# Substitutions in a nanobody against a bacterial HotDog ACOT-type domain-containing protein

Target, a bacterial HotDog ACOT-type domain-containing protein: MEPIVSVTQHLVKSEDLNHHGTLYAGRTAEWFVEAGFIATAKVVPPEQIVCLQIHGMSFTSPVRRGEIVTFKGKVILTGKSRLITFVEMSASDRPVVKGFITFVNVNAEGKPLPHGVTIEPVTPEDIALQEEARKL

Starting nanobody, numbered sequentially along its chain: QVQLQESGGGLVQAGGSLRLSCKASGITFPFFFTTWYRQAPGKERELVALITSSGTTLTVDSVKGRFTISRDNVQNTVYLEMNNLKPEDTAVYYCNAKQFGAVESYWGQGTQVTVSS

In silico complex, binder last:
């Protein structure tokens, strides 16, 4: 299947801020993982999804109260039971965070379960992302 | 002890509305993501909608614009508002709750929704 883009958004509120008045990194990480989870839930049942690894997050600029953050997520590479999801976040259209998350499709006992999904990227950007994901 | 209790199912005419409830004890929304599934006779259980711990939602295309998932943290209850019901919506509806890092999830007993033409 071709990659399916999932979009989620959050308004940055006072409760989301650190003591410096910018978006708390922990809140960003929560939203980042949830965005990856939602994108992955479009290809496998959500109760079968376990997060195995967040491959890193680099924060390139602060985000302020009142900004709208937009997360885009998509499953970009699969193994037998694994799904590697790419997530990127922007604030007011400027890129802020991106990274890969590995999820696993599991049965009721938590053992890896084959999902039968294959991702076939068609755009140059998605092809490059898939090649990057293969190195994880 | 974790328990999920669905309610609000029943028989309704096509075009009608129902609101399903999933009330939890032993867990506290929003610490879990909560999913509504449905299963029609002879069919596989299928996803309908989910709500994450932060309140972000996903609704499948077949019910988009007709069904809405929401959460009331005071009543510790997740809802599925179902509008413009069709005979193909007839199924047993189940709620499921799970944390991201957990292997185990919790299921309700299911509530029957029957839509007559």
């Amino acid at each position: 299947m071709e990659p399916i883009v999932s979009v989620t958004q959050h308004l940055v509120k006072s409760e989301d801020l650190n003591h410096h008045g910018t978006l708390y990194a922990g809140r960003t990480a929560e939203w980042f993982v949830e965005a990856g989870f939602i994108a992955t839930a479009k290809v496998v049942p959500p109760e079968q999804i376990v997060c195995l690894q967040i491959h890193g997050m680099s924060f390139t600029s602060p985000v302020r109260r009142g900004e709208i953050v937009t997360f885009k997520g998509k499953v970009i590479l699969t193994g037998k039971s694994r799904l590697i999801t790419f997530v990127e976040m922007s604030a007011s259209d400027r890129p802020v965070v991106k990274g890969f998350i590995t999820f696993v499709n599991v049965n009721a006992e938590g053992k890896p379960l084959p999902h039968g999904v294959t991702i076939e990227p068609v755009t140059p950007e998605d092809i490059a992302l898939q090649e990057e994901a293969r190195k994880l | 002890q974790v328990q999920l209790q669905e309610s609000g199912g029943g028989l309704v005419q096509a075009g009608g509305s129902l609101r399903l409830s999933c009330k939890a004890s032993g867990i506290t929304f929003p610490f879990f993501f909560t999913t509504w599934y449905r299963q029609a006779p002879g069919k596989e259980r299928e996803l309908v909608a989910l709500i994450t711990s932060s309140g972000t939602t996903l609704t499948v295309d077949s019910v988009k614009g007709r069904f809405t998932i929401s959460r009331d943290n005071v009543q510790n209850t997740v809802y599925l508002e179902m509008n413009n019901l069709k005979p193909e919506d007839t199924a047993v509806y189940y709620c499921n709750a799970k944390q991201f890092g957990a292997v185990e999830s919790y299921w309700g007993q299911g509530t029957q929704v029957t839509v007559s033409s």

All structures and binding effects described here were computed, and none was measured.

Step 1. T35S+F100W increased predicted affinity over the starting design and became the running best. The starting nanobody had no reliable docked position, but this variant did. W100 in CDR3 lay against target V33 and C51 and formed a backbone-to-backbone hydrogen bond with C51, while S35 in CDR1 only grazed target P46. The aromatic ring suited that nonpolar patch, although neither substitution could be credited alone.

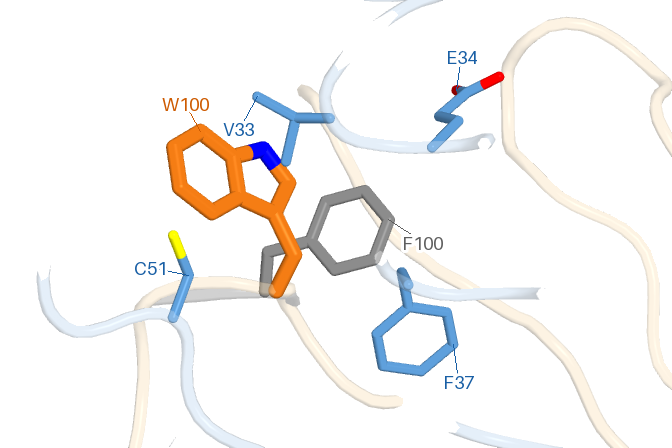
F100W near target V33, E34, F37 and C51, with the old side chain in gray, the new one in orange and target residues in blue. Each close-up shows one of several predicted models, with close polar atoms joined by dashes; the description keeps to bonds found in a majority of the models.

Step 2. With F31E+L58P, predicted affinity fell sharply, and the pair was discarded. F31 in CDR1 had rested against target E30, and L58 in CDR2 against target A41 and K42. The variant could no longer be placed with confidence. A glutamate beside E30 may have been repelled, and proline may have distorted the backbone while removing leucine's nonpolar contacts.

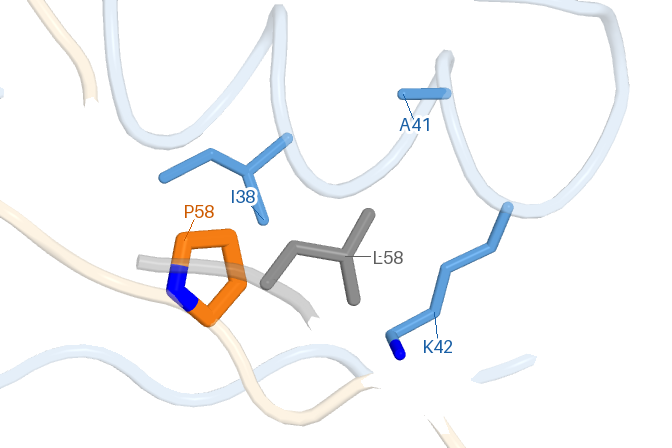
L58P near target I38, A41 and K42.

Step 3. T52P+T56I made the modelled interaction much weaker and was not kept. In CDR2, T52 had hydrogen-bonded to target E34 and touched I38, while T56 had hydrogen-bonded to target H10 and touched T8 and I38. Threonine offers a hydroxyl and a methyl group, which suits such a mixed surface. Both replacements lacked the hydroxyl, a plausible reason why no dependable pose remained.

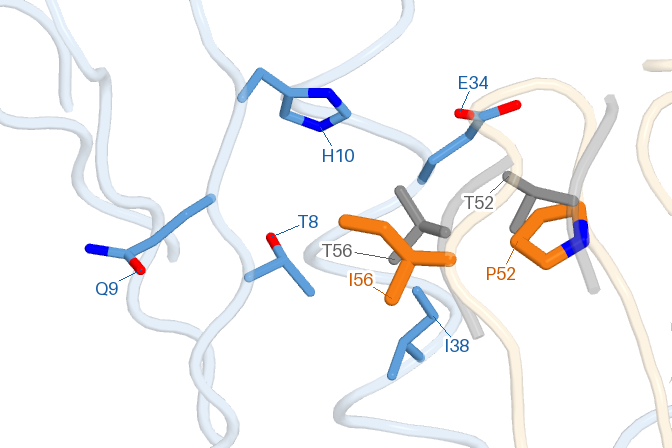
T52P and T56I near target T8, Q9, H10, E34 and I38.

Step 4. L50Y+T52L caused a large decrease in predicted affinity, so the running best stood. L50 in CDR2 had lain against target P46, where tyrosine may have been too bulky. Leucine at binder position 52 could not reproduce threonine's hydrogen bond to target E34. The variant's placement was uncertain, and either change could have been responsible.

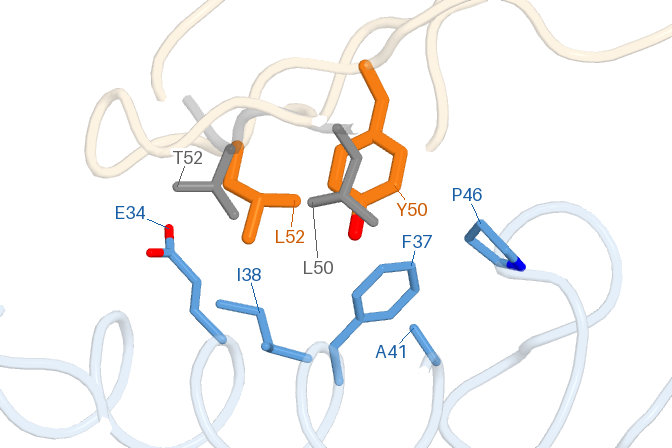
L50Y and T52L near target E34, F37, I38, A41 and P46.

Step 5. T52Y alone greatly weakened the modelled interaction and was dropped. The complex again had no trustworthy pose, this time because of position 52 alone. Tyrosine has a hydroxyl, but carries it at the far end of a large ring. The site against target E34 and I38 therefore seemed to need a compact side chain with its hydrogen-bond donor close to the backbone.

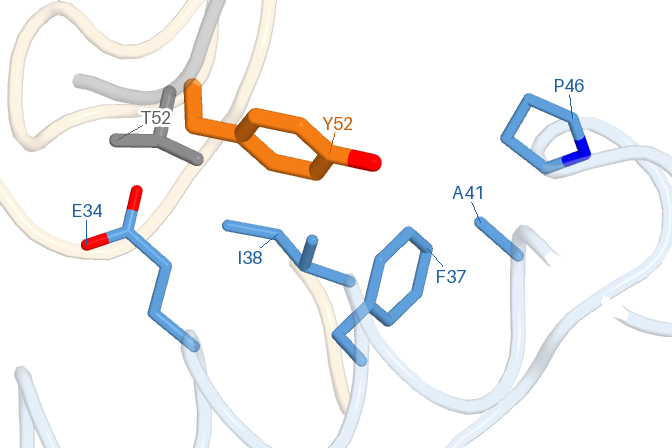
T52Y near target E34, F37, I38, A41 and P46.

Step 6. P30R brought a large increase in predicted affinity and was carried forward. Neither proline nor arginine at this CDR1 position touched the target consistently, and the contacts changed elsewhere. Binder F33 gained contact with target E34, binder K98 with target I49, and binder W100 with target F37, while binder F31 lost target E30. Removing proline's backbone constraint may have let the loops settle differently, or the positive charge may have favored the nearby acidic helix. Direct contacts did not explain the gain.

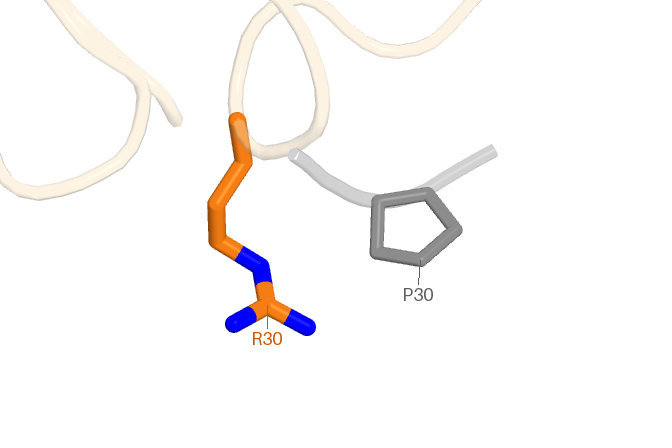
P30R, with the old binder superimposed on the new pose and no target residue near enough to draw.

Step 7. F33L+T56H lowered predicted affinity substantially and was set aside. In CDR1, F33 had covered target E34 and F37, but leucine reached only F37. T56, by now touching only target T8 and I38, gave way to a histidine that met T8 and H10 and hydrogen-bonded to the Q9 backbone. Meanwhile, binder S53 lost its hydrogen bond to target E34, binder L50 lost target F37, and binder L58 lost target I38. The new bond apparently could not offset a poorer fit along the helix.

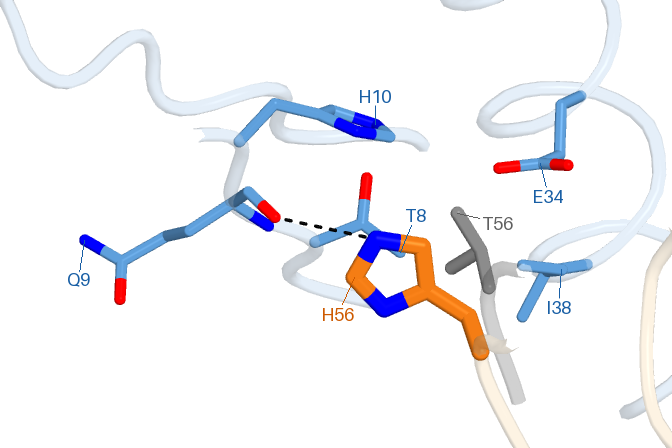
T56H near target T8, Q9, H10, E34 and I38.

Step 8. The modelled interaction got weaker with N96H, which was not retained. N96, at the base of CDR3, had only brushed target E47, whereas histidine pressed against it. However, binder Y37 lost contact with target P46, binder L50 with target F37, and binder L58 with target K42. The larger ring may have nudged the nanobody away from the surface, improving one contact at its neighbors' expense.

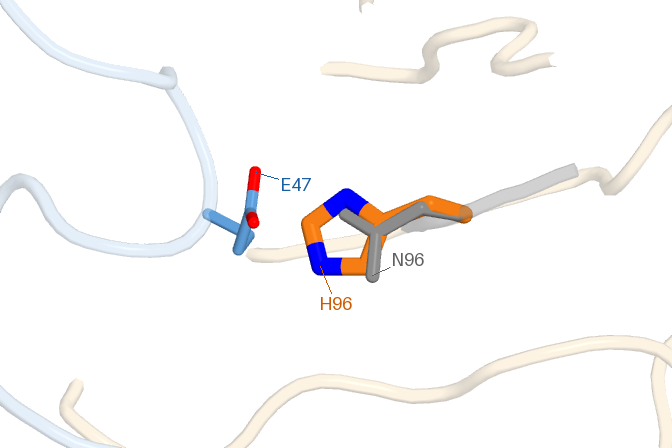
N96H beside target E47.

Step 9. S35N+S54I sharply decreased predicted affinity, leaving the running best unchanged. S54 in CDR2 had hydrogen-bonded to target E34 through both its backbone and its side chain, and isoleucine has no side-chain donor. Asparagine also added bulk where S35 had just reached target P46. No reliable pose emerged to show which mattered more.

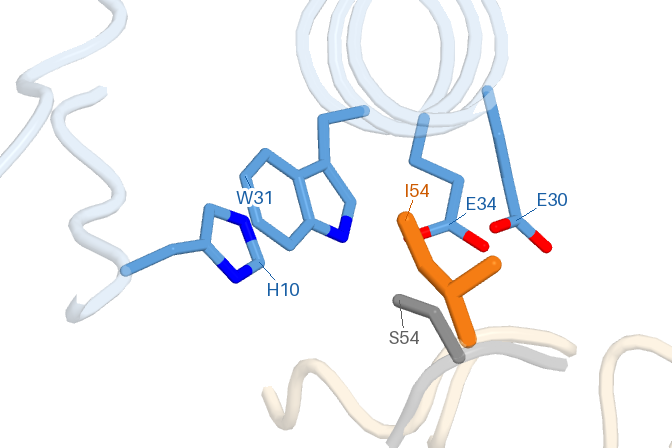
S54I near target H10, E30, W31 and E34, with the variant superimposed on the earlier design's pose.

Step 10. F33W+S35A gave a far weaker modelled interaction and was discarded. Tryptophan may have been too large for the space F33 occupied against target E34 and F37. Alanine removed the hydroxyl of S35, a residue only marginally in touch with target P46. Because the variant did not dock convincingly, both explanations remained tentative.

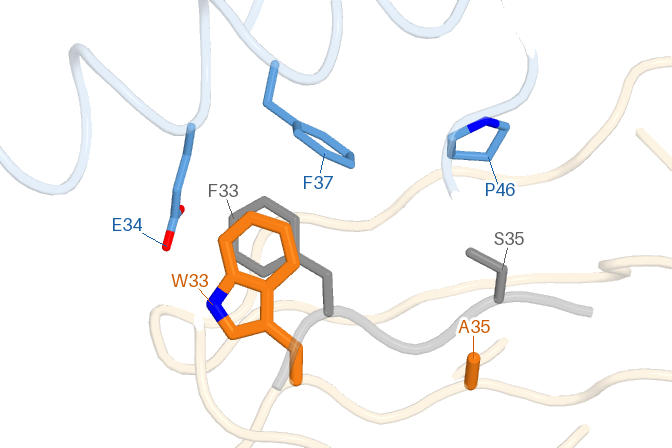
F33W and S35A near target E34, F37 and P46.

Step 11. Predicted affinity dropped steeply with S54R alone, and serine was kept. Arginine might seem a natural partner for target E34, yet the variant had no well-defined pose. Serine had held that carboxylate at short range with both backbone and hydroxyl. A long, flexible side chain probably could not preserve this geometry, despite its complementary charge.

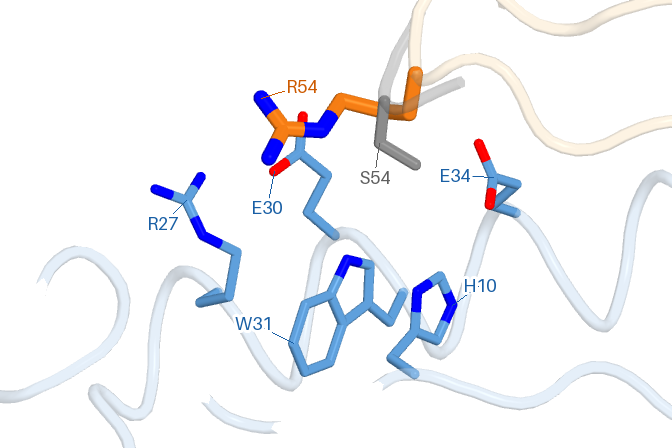
S54R near target H10, R27, E30, W31 and E34.

Step 12. T52H+V103W weakened the modelled interaction greatly and was not adopted. Histidine put another ring where T52 had fitted against target E34 and I38. In CDR3, V103 had nestled against target V50 and G110, where tryptophan would need much more room. Crowding at either site could explain why the nanobody's position became uncertain.

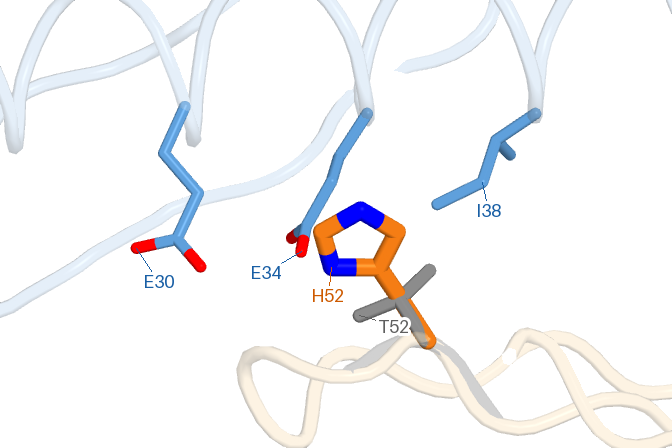
T52H near target E30, E34 and I38, with the variant superimposed on the earlier design's pose.

Step 13. F33L+S54K led to a large fall in predicted affinity, and the running best stayed in place. Both original residues had engaged target E34, F33 with its ring and S54 through hydrogen bonds, and F33 had also touched target F37. The variant lacked a credible pose. Lysine likely shared arginine's difficulty at position 54, though leucine may have contributed.

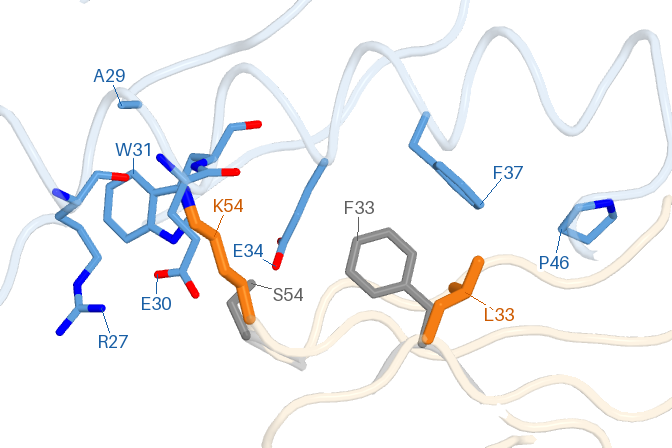
F33L and S54K near target R27, A29, E30, W31, E34, F37 and P46, with the variant superimposed on the earlier design's pose.

Step 14. T56S+W100F strengthened the modelled interaction and became the running best. S56 exchanged threonine's contacts with target T8 and I38 for a hydrogen bond to H10. The restored F100 kept target V33, F37 and C51 and also reached target F103, although the backbone hydrogen bond to C51 disappeared. Binder L50 lost target P46, and binder K98 no longer leaned on target I49. The smaller side chains may have seated better, but their contributions were not separated. Tryptophan was evidently not required to maintain the pose.

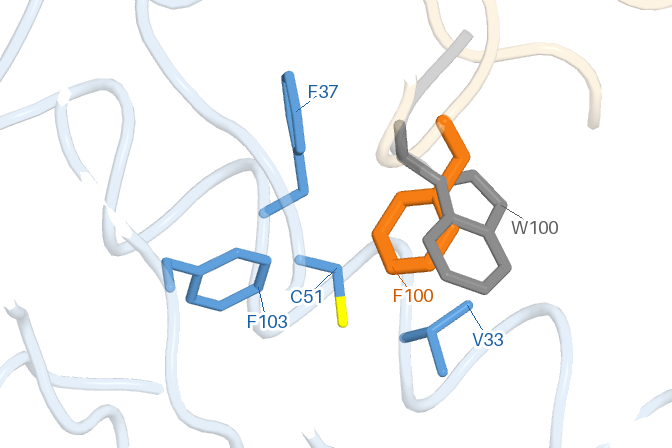
W100F near target V33, F37, C51 and F103.

Step 15. R30A decreased predicted affinity, so arginine stayed. In the running best, R30 made glancing contact with target E30, while alanine made no persistent contact. Since alanine is also free of proline's constraint, backbone freedom was probably not the whole benefit of P30R. Attraction to the acidic helix was a reasonable inference, though so faint a contact could not establish it.

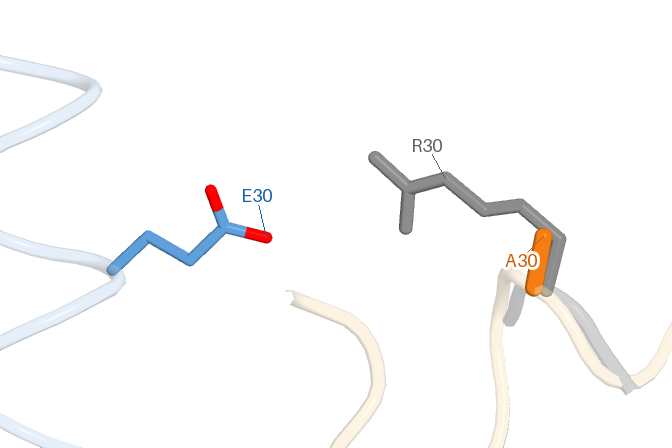
R30A near target E30.

Step 16. With S53R+S54Y, the modelled interaction became much weaker, and the pair was not carried forward. Both CDR2 serines had hydrogen-bonded to target E34. R53 found no stable partner, while Y54 hydrogen-bonded to target E30 and lay against E30, W31 and E34. Binder L50 regained target P46, but binder F33 lost target E34 and binder K98 lost its hydrogen bond to the target's I49 backbone. Tyrosine's new contacts apparently did not compensate for dismantling the bonds around E34.

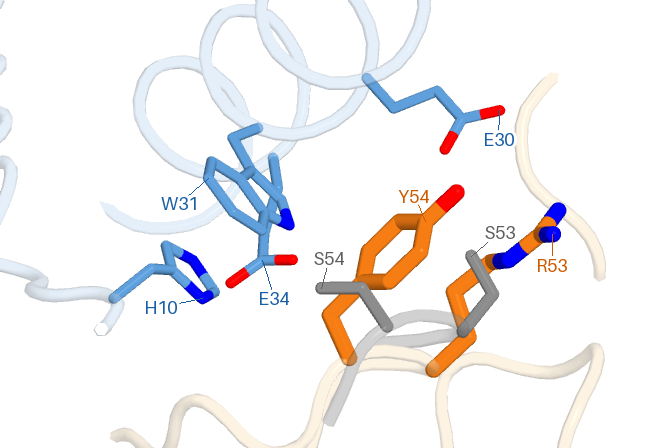
S53R and S54Y near target H10, E30, W31 and E34.

The best design overall came from step 14 and differed from the start by P30R+T35S+T56S. It had a confidently modelled interface and far higher predicted affinity than the starting nanobody.

Final nanobody: QVQLQESGGGLVQAGGSLRLSCKASGITFRFFFTSWYRQAPGKERELVALITSSGSTLTVDSVKGRFTISRDNVQNTVYLEMNNLKPEDTAVYYCNAKQFGAVESYWGQGTQVTVSS

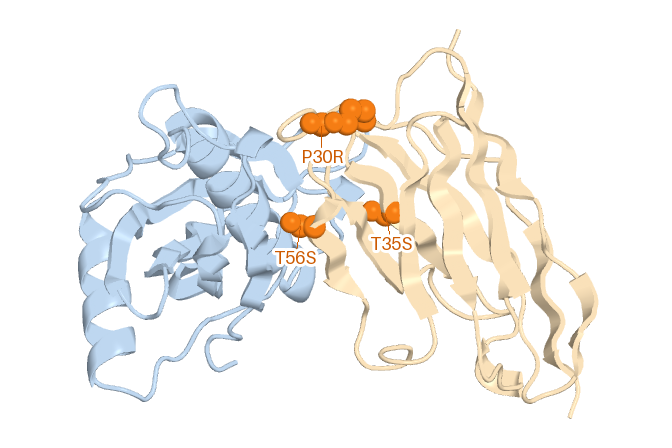
The final complex, with the target in pale blue, the binder in pale orange and side chains that differ from the start as orange spheres.

For this target, the predictions favor small hydroxyl-bearing residues in CDR2. Binder T52, S53 and S54 all hydrogen-bonded to the target's helical E34, and binder S56 to target H10. They also favor nonpolar side chains of fitting size around that cluster: binder F33 and L50 against target F37, binder L58 against target A41 and K42, binder F100 among target V33, F37, C51 and F103, and binder V103 against target V50 and G110. Binder framework residues Y37, L47 and W107 covered target P46 and E47, and binder K98 hydrogen-bonded to the target's I49 backbone, though none of these four was varied. At the edge, arginine at binder position 30 was preferred to proline or alanine.

The clearest thing to avoid is bulk at binder positions 52 and 54, even with a hydroxyl or a charge that seems to complement target E34. Histidine at binder position 96 was also disfavored. Replacing binder F33 with leucine or tryptophan, or putting proline into CDR2, fared poorly too, but only in combination with other substitutions. Throughout, the predictions favor preserving the hydrogen bonds around target E34 over gaining a new contact that disturbs them.